The target is Mini-ribonuclease 3 from Coprobacillaceae, a small member of the RNase III family, and the sequence used here may cover just one domain. The site is a mostly helical surface with an adjoining loop, where hydrophobic side chains lie among histidines and charged residues.

Target sequence: MRPELINAGVLAYLGDSVLEVMVRDYLVKESELVKPNDFQKEAIKYVSASFHARFMHDMISEGFFTETEVGIYKRGRNTKGGKNESLEHMHSTGFEAIIGTLYLQKDYERLKIIFDRYKKYVSDK

The starting design is a helical minibinder of 69 residues: SKLDELAELIDEKFSKYGEERREKLKEKARELVEKYGDENAALIRDMIRDLPEEGAIDRAESILDFFLN

The two are predicted to dock like this:
Amino acid sequence: MRPELINAGVLAYLGDSVLEVMVRDYLVKESELVKPNDFQKEAIKYVSASFHARFMHDMISEGFFTETEVGIYKRGRNTKGGKNESLEHMHSTGFEAIIGTLYLQKDYERLKIIFDRYKKYVSDK
Amino acid sequence: SKLDELAELIDEKFSKYGEERREKLKEKARELVEKYGDENAALIRDMIRDLPEEGAIDRAESILDFFLN
Repeated sequence: MRPELINAGVLAYLGDSVLEVMVRDYLVKESELVKPNDFQKEAIKYVSASFHARFMHDMISEGFFTETEVGIYKRGRNTKGGKNESLEHMHSTGFEAIIGTLYLQKDYERLKIIFDRYKKYVSDK
Repeated sequence: SKLDELAELIDEKFSKYGEERREKLKEKARELVEKYGDENAALIRDMIRDLPEEGAIDRAESILDFFLN
């Protein structure tokens, strides 16, 4: 499996689900929430396209992502440019392409590092 | 418009800077809206609004450049 040969929109398609699982796993294991609706409401904060776009700007500025990851991000961001796509969704697709790529590569250590930083980023807002 | 709201925020948040610096930011904001549409100014406004005061105007320019390119 060679992620660089896979359409970046497909990588983002996978990454969307992987991120959702990681968010839900986190909330079930580490939150005090009880009712399913409360889990759904809290998860929305973490899967927000706005937070994905903001996270990418801030973390690229800090040098958090590798050159390879930035390249994947740019491929994902550019899958649907233009007036019918919001900047938030374009950049969220880029973030999700990174997640999908790392999942296919079974790089769970890097996924954990990224997700731990992302959890802190969302919580600090 | 969302562009107008962003321009107002720039003037308000960076009022201690000269007009030239604020107008440079607004020019980039207009370029972003021309390229991507007015609704996208809301993301930029929210990010700039939430910037800590230290170094904020340079970070605002960084945000605009990032999303323009």

The binder's second helix rests against target Leu87 and Met90, its third runs past target Arg54, and its fourth covers the area around target His57 and His91. All structures and outcomes described here come from computation, and none was measured in an experiment. Each step applies a few replacements to the best design so far, called the reference, and they are carried forward only if the variant does better.

The first step combines N40I and F66T. Binder Asn40 hydrogen-bonds to the backbone of target Leu87, while binder Phe66 sits among the target's His57, Ile60, Tyr73 and His91. The modelled interface deteriorates sharply, and the binder can no longer be placed reliably. Isoleucine has no side-chain hydrogen bond to offer and threonine is much smaller than a phenyl ring, so either loss could be responsible.

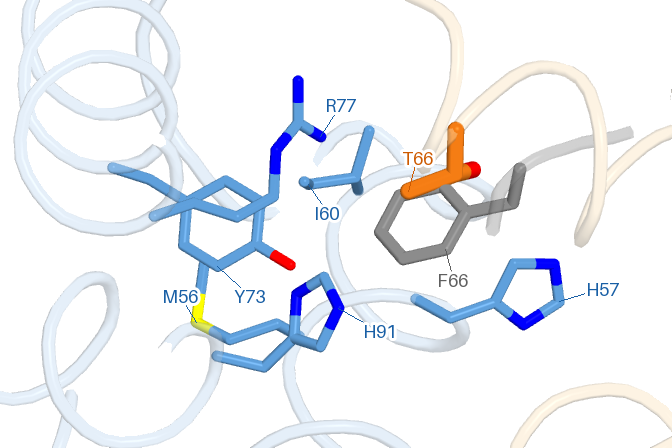
F66T, with the old side chain in gray, the new one in orange, and target residues including His57, Ile60, Tyr73 and His91 in blue. Each close-up shows one of several predicted models, with close polar atoms joined by dashes; the discussion ignores those that don't recur across predictions.

Next come S62I, I63P and N69D. On the binder's fourth helix, Ser62 hydrogen-bonds to target His57 and Ile63 leans on it, while the terminal Asn69 only grazes target Arg77. Computed binding goes down steeply, leaving no trustworthy pose. Proline is a natural suspect because it disrupts helices, though the serine hydroxyl is gone too.

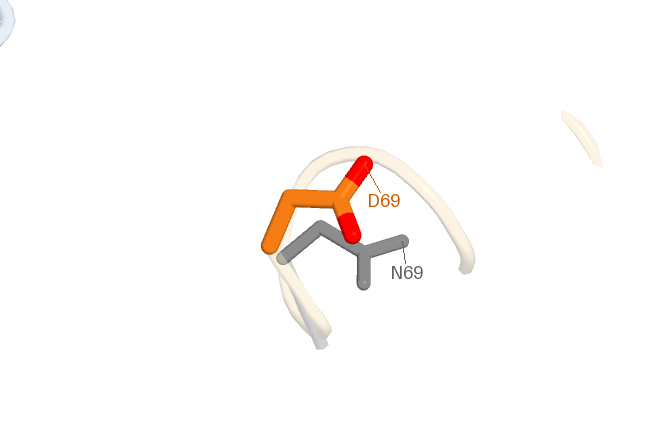
N69D, overlaid on the reference pose, with no target residue near enough to draw.

L43V and F67Y alter two hydrophobic contacts. Binder Leu43 lies against target Arg54 and Glu88, and binder Phe67 against target Ala53, His57, Leu87 and His91. By the model, this variant is far less likely to bind, and its position is uncertain. Valine may have too little reach, or the added hydroxyl may be awkward to bury.

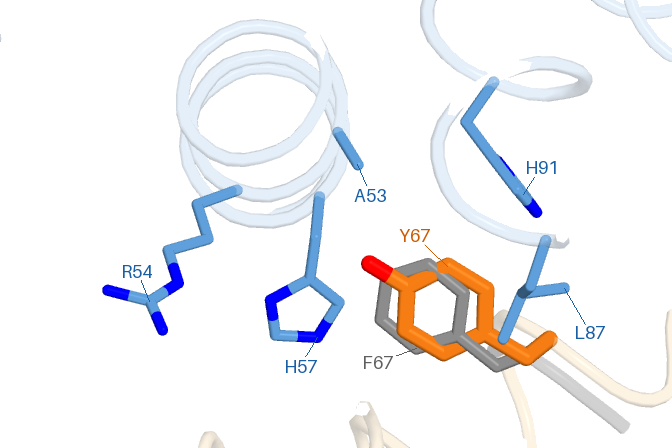
F67Y among target Ala53, Arg54, His57, Leu87 and His91.

On the binder's third helix, D46W and D50G remove two acids: Asp46, which brushes target Arg54, and Asp50, which forms a salt bridge with it. Computed binding is about unchanged, so the reference stays. The new Trp46 lies against target Ser50, Phe51 and Arg54, while Gly50 hardly reaches the arginine. Binder Leu43 also gains contact with target Ser50, and binder Phe67 loses target His57. The added packing may offset the missing salt bridge.

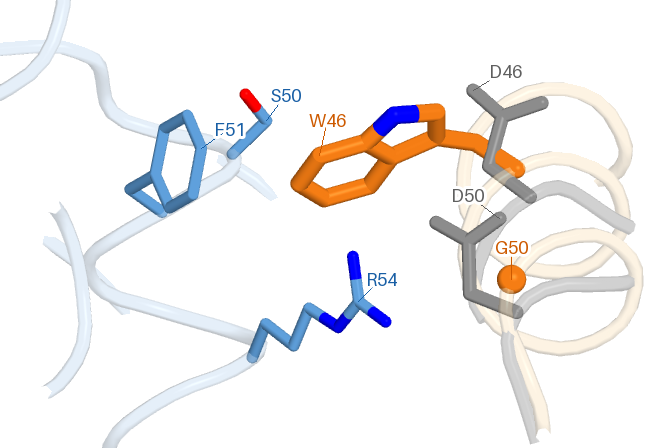
D46W and D50G beside target Ser50, Phe51 and Arg54.

M47E, S62H and I63N all change binder residues that touch target His57, with Met47 also lying along target Arg54. The modelled interface deteriorates badly, and no dependable arrangement emerges. Making two hydrophobic side chains polar plausibly strips away packing around the target histidine.

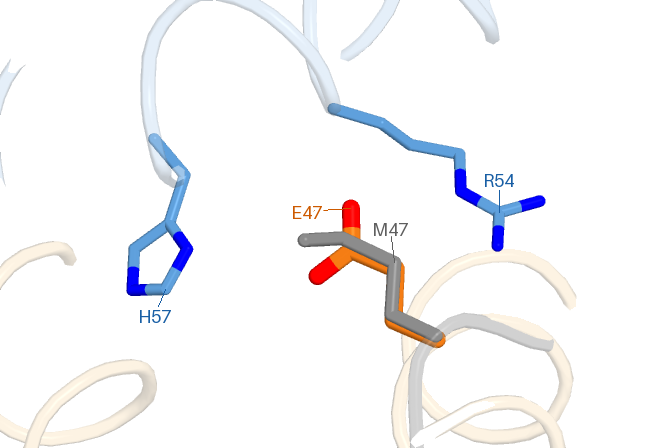
M47E, superimposed on the reference pose, near target Arg54 and His57.

The next step makes L43N, M47W and F66N. Binder Leu43 and Met47 both contact target Arg54, and binder Phe66 covers the patch by target Ile60 and Tyr73. The combination is expected to reduce affinity greatly. There is no credible pose to inspect, but the small, polar asparagines probably give up packing that the tryptophan cannot restore.

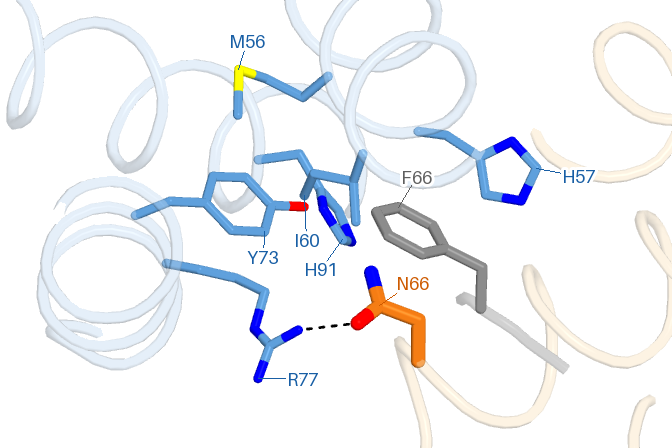
F66N facing target Met56, His57, Ile60, Tyr73, Arg77 and His91.

Y36L and I63V shrink binder Tyr36, which rests on target Leu87 and Met90, and binder Ile63, which touches target His57. Computed binding goes down a long way, with no reliable placement. Both new residues are hydrophobic, which suggests that size or shape also matters in at least one of these spots.

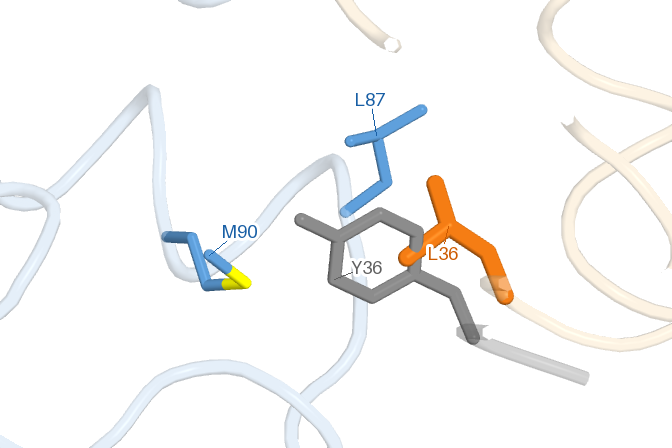
Y36L next to target Leu87 and Met90.

D50G returns, now with F66I, changing the binder's salt-bridge partner for target Arg54 and its ring beside target Tyr73 and His91. The variant is much less likely to bind, by the model, and its pose is unresolved. Since D50G was tolerated alongside D46W, suspicion falls on the lost ring, although here there is no tryptophan to compensate for the missing acid.

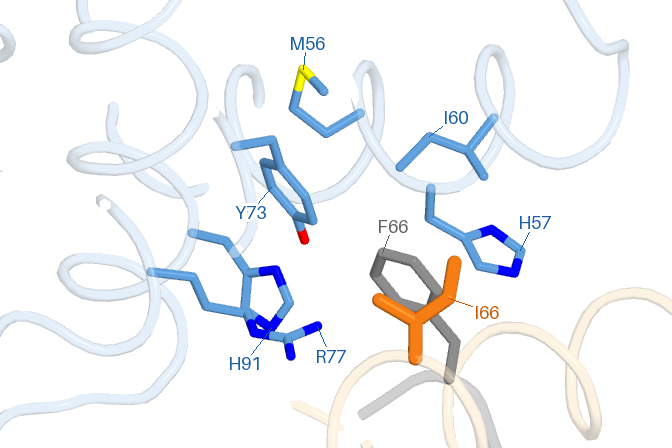
F66I with nearby target residues including His57, Ile60, Tyr73 and His91.

L32Q and D50T replace binder Leu32, a second-helix neighbor of target Leu87, and binder Asp50, the partner of target Arg54. The modelled interface deteriorates severely, and the new contacts cannot be read with confidence. Weakening a leucine-to-leucine contact while removing a charge pair is a plausible cause.

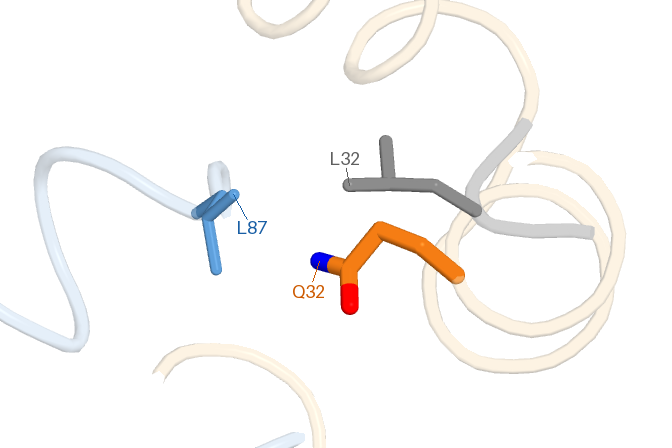
L32Q opposite target Leu87.

N40D, D46W and D50W all fall on the binder's third helix, where Asn40 bonds to the backbone of target Leu87 and the two aspartates face target Arg54. A large reduction in affinity is expected, and the model settles on no clear pose. Aspartate cannot donate a hydrogen bond as the asparagine amide can, and two tryptophans a turn apart may crowd each other.

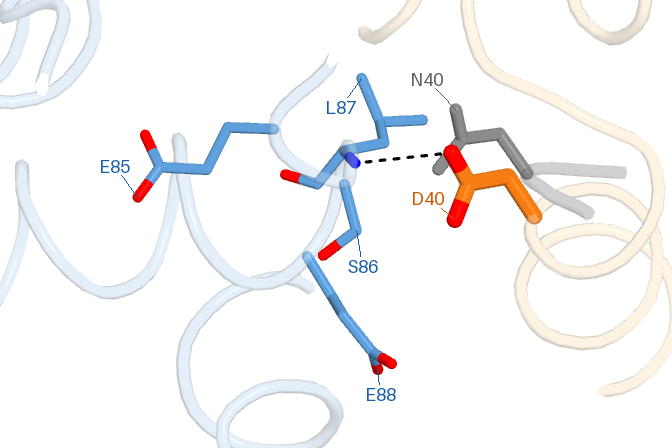
N40D alongside target Glu85, Ser86, Leu87 and Glu88.

With L32A and F66E, the binder changes its leucine against target Leu87 and its phenylalanine against target His57, Ile60, Tyr73 and His91. Computed binding goes down heavily, without a convincing complex. Alanine probably leaves a gap, while glutamate would bring a charge into a partly hydrophobic patch.

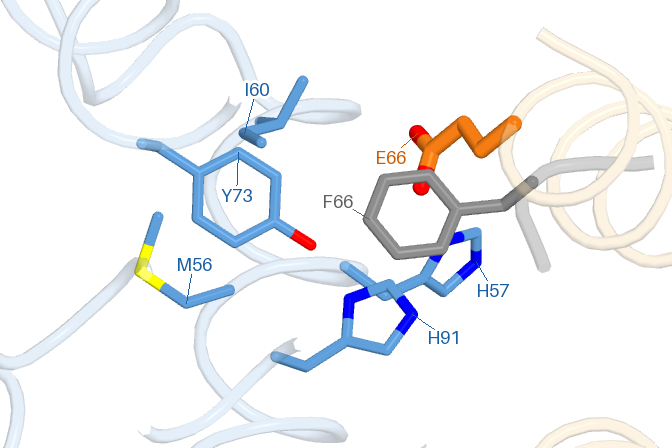
F66E near target Met56, His57, Ile60, Tyr73 and His91.

A7K, F14L and F66H follow. Ala7 and Phe14, on the binder's first helix, have no consistent contact with the target, whereas Phe66 occupies the patch by target Ile60 and Tyr73. The modelled interface improves, and this variant becomes the reference. His66 still lies against target His57, Tyr73 and His91, loses Ile60, and adds a hydrogen bond to Tyr73. Unlike the earlier replacements there, histidine keeps a flat aromatic ring, which may be why it fits. The gain could also come indirectly from the first-helix changes.

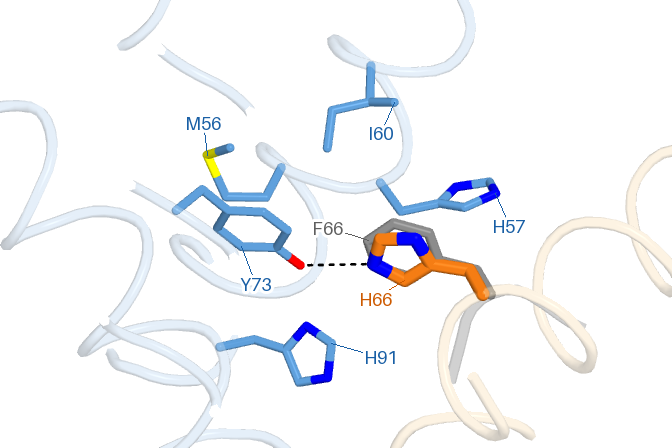
F66H amid target Met56, His57, Ile60, Tyr73 and His91.

From this reference, I63L and H66E change binder Ile63, which touched target His57 in the starting design, and binder His66, now bonded to target Tyr73. The model finds the result far less likely to bind and cannot position it securely. Both variants with Glu66 fare poorly, consistent with a preference for a ring, though neither tests it alone.

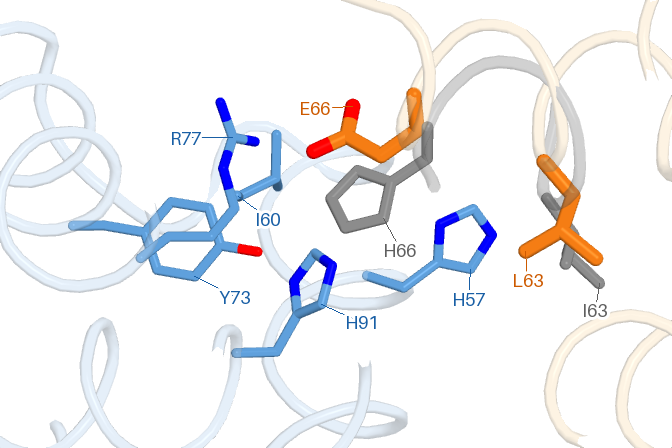
H66E and I63L with target His57, Ile60, Tyr73, Arg77 and His91.

L32F, L43K and S62T span the binding face, where the old side chains meet target Leu87, Arg54 and His57, respectively. Computed binding goes down sharply, and no firm pose remains. Lysine would put a positive charge near the target arginine, but the extra bulk at the other two positions may also interfere.

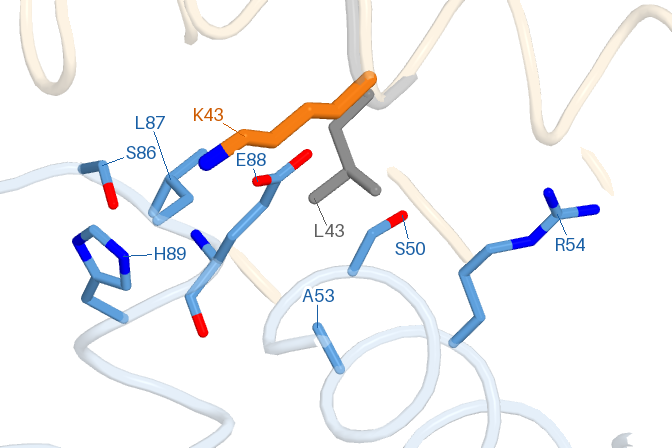
L43K, laid over the reference pose, with target residues including Ser50, Ala53, Arg54 and Glu88.

M47R and I63L act on two binder neighbors of target His57, of which Met47 also contacts target Arg54. The pair is expected to reduce affinity substantially, and the binding geometry is uncertain. Repulsion between the two arginines is one possibility; another is that leucine, present in both this variant and the H66E one, fits poorly at position 63.

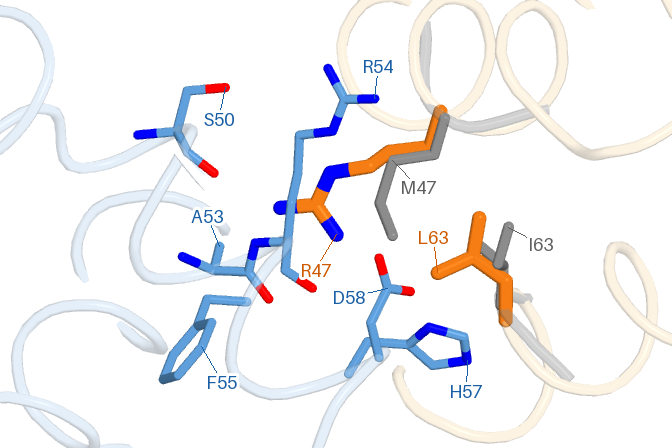
M47R and I63L, overlaid on the reference pose, near target residues including Arg54, His57 and Asp58.

D46V and D50K revisit the binder's two acids, Asp46 at the fringe of target Arg54 and Asp50 paired with it. Computed binding goes down, though less drastically than in the previous step. Val46 only skims the arginine, and Lys50 sits close to it. Turning an attraction into a repulsion is the likely cost.

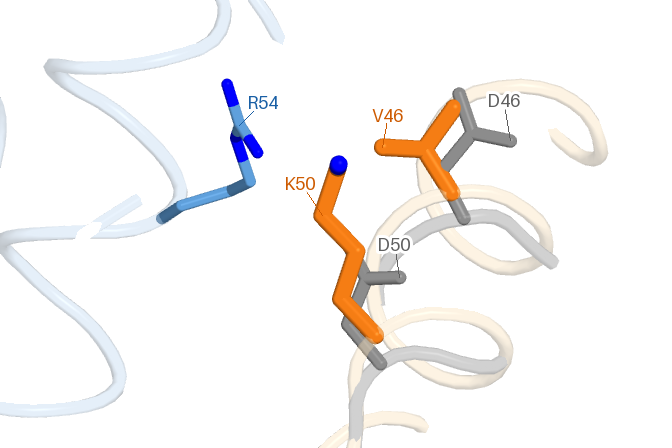
D50K and D46V beside target Arg54.

M47L, S62Q and I63Y rework the binder's methionine, serine and isoleucine around target His57. The modelled interface deteriorates greatly, yielding no dependable contacts. Glutamine may be too long to reproduce the serine's hydrogen bond, and tyrosine may be too large for the isoleucine's space.

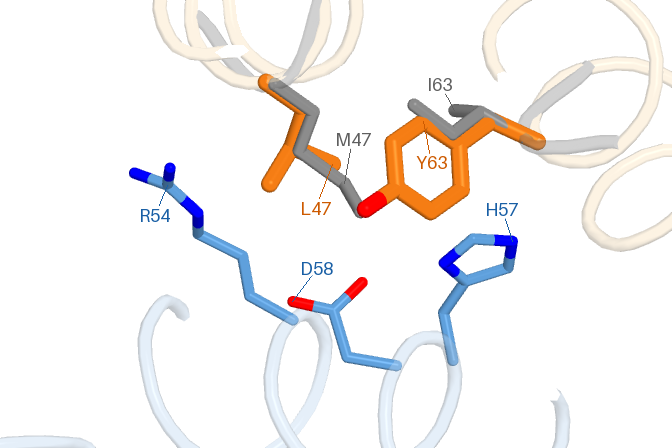
M47L and I63Y, superimposed on the reference pose, by target Arg54, His57 and Asp58.

L43F comes with H66F. Binder Leu43 touches target Arg54 and Glu88, and binder His66 touches target His57, Tyr73 and His91. Computed binding goes up strongly, making this the new reference. Phe43 keeps the leucine's partners and extends to target Ser50 and Ala53. Phe66 gives up the hydrogen bond to target Tyr73 but adds packing against Met56 and Ile60, while binder Phe67 loses touch with target Leu87. Broader nonpolar coverage by the two rings probably explains the gain, though their shares cannot be separated.

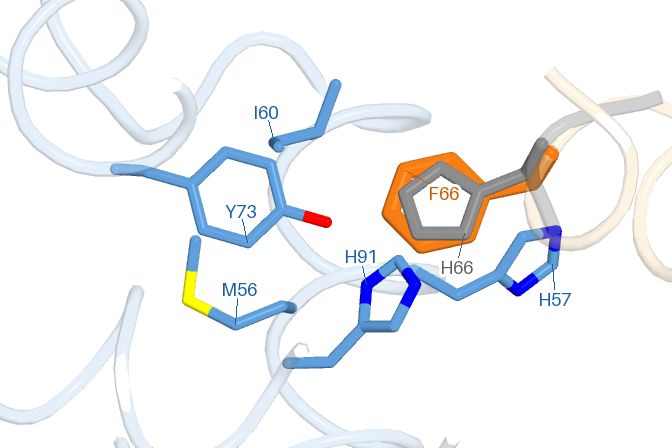
H66F against target Met56, His57, Ile60, Tyr73 and His91.

Another step combines K35W, D46E and F67Y. Binder Lys35 lightly contacts target Gly82 and Lys83, binder Asp46 grazes target Arg54, and binder Phe67 rests on target Ala53, His57 and His91. The variant is less likely to bind, by the model, so it is set aside. Trp35 lies against target Lys83 and makes a backbone hydrogen bond with target Asn84, while binder Tyr36 loses its own bond to that residue. Glu46 forms a salt bridge with target Arg54, and Tyr67 bonds to the backbone of target Ala53 while touching His57, Leu87 and His91. These seemingly useful contacts do not explain the decline, although burying the tyrosine hydroxyl may carry a cost.

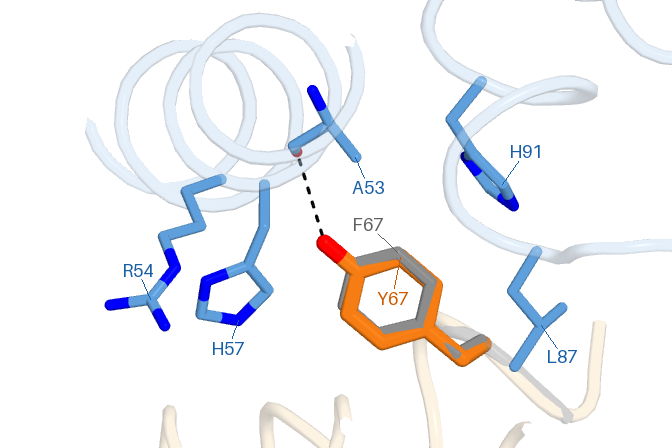
F67Y surrounded by target Ala53, Arg54, His57, Leu87 and His91.

The best design overall carries A7K, F14L and L43F, with its original Phe66 restored, and is predicted to bind far better than the starting design.

Final sequence: SKLDELKELIDEKLSKYGEERREKLKEKARELVEKYGDENAAFIRDMIRDLPEEGAIDRAESILDFFLN

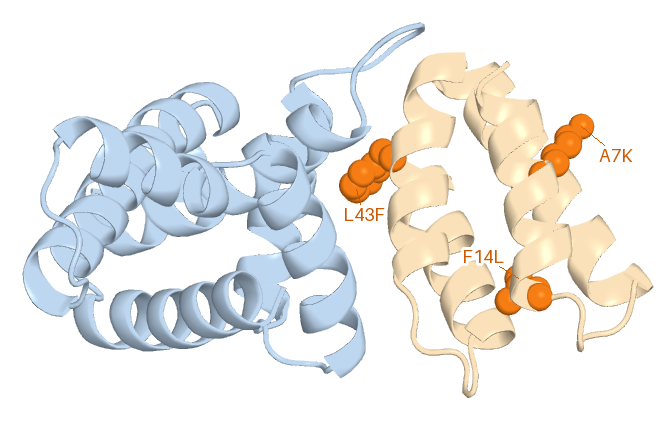
The whole final complex, with the target in pale blue, the binder in pale orange, and side chains that differ from the start as orange spheres.

The predictions favor a binder that lays aromatic rings across this target's helices. Binder Phe43 covers target Ser50, Ala53, Arg54 and Glu88; binder Phe66 meets target Met56, His57, Ile60, Tyr73 and His91; and binder Phe67 sits against target Ala53 and both histidines. Histidine can serve at position 66, but every variant without a ring there does far worse, and both with tyrosine at 67 lose ground.

Around those rings, the favored binder keeps hydrophobic Leu32 and Tyr36 against target Leu87, and Met47 along target Arg54 and His57. Its Asn40 hydrogen-bonds to the target backbone at Glu85 and Leu87, its small Ser62 bonds to target His57, and its Asp50 pairs with target Arg54, although a tryptophan at binder position 46 may make up for losing that pair.

Because the replacements came in groups, the lessons for single positions are inferences. With that limit, the predictions favor keeping the binder's Ile63, adding no further positive charge near target Arg54, and avoiding proline within the fourth helix or small or charged substitutes for the main hydrophobic contacts.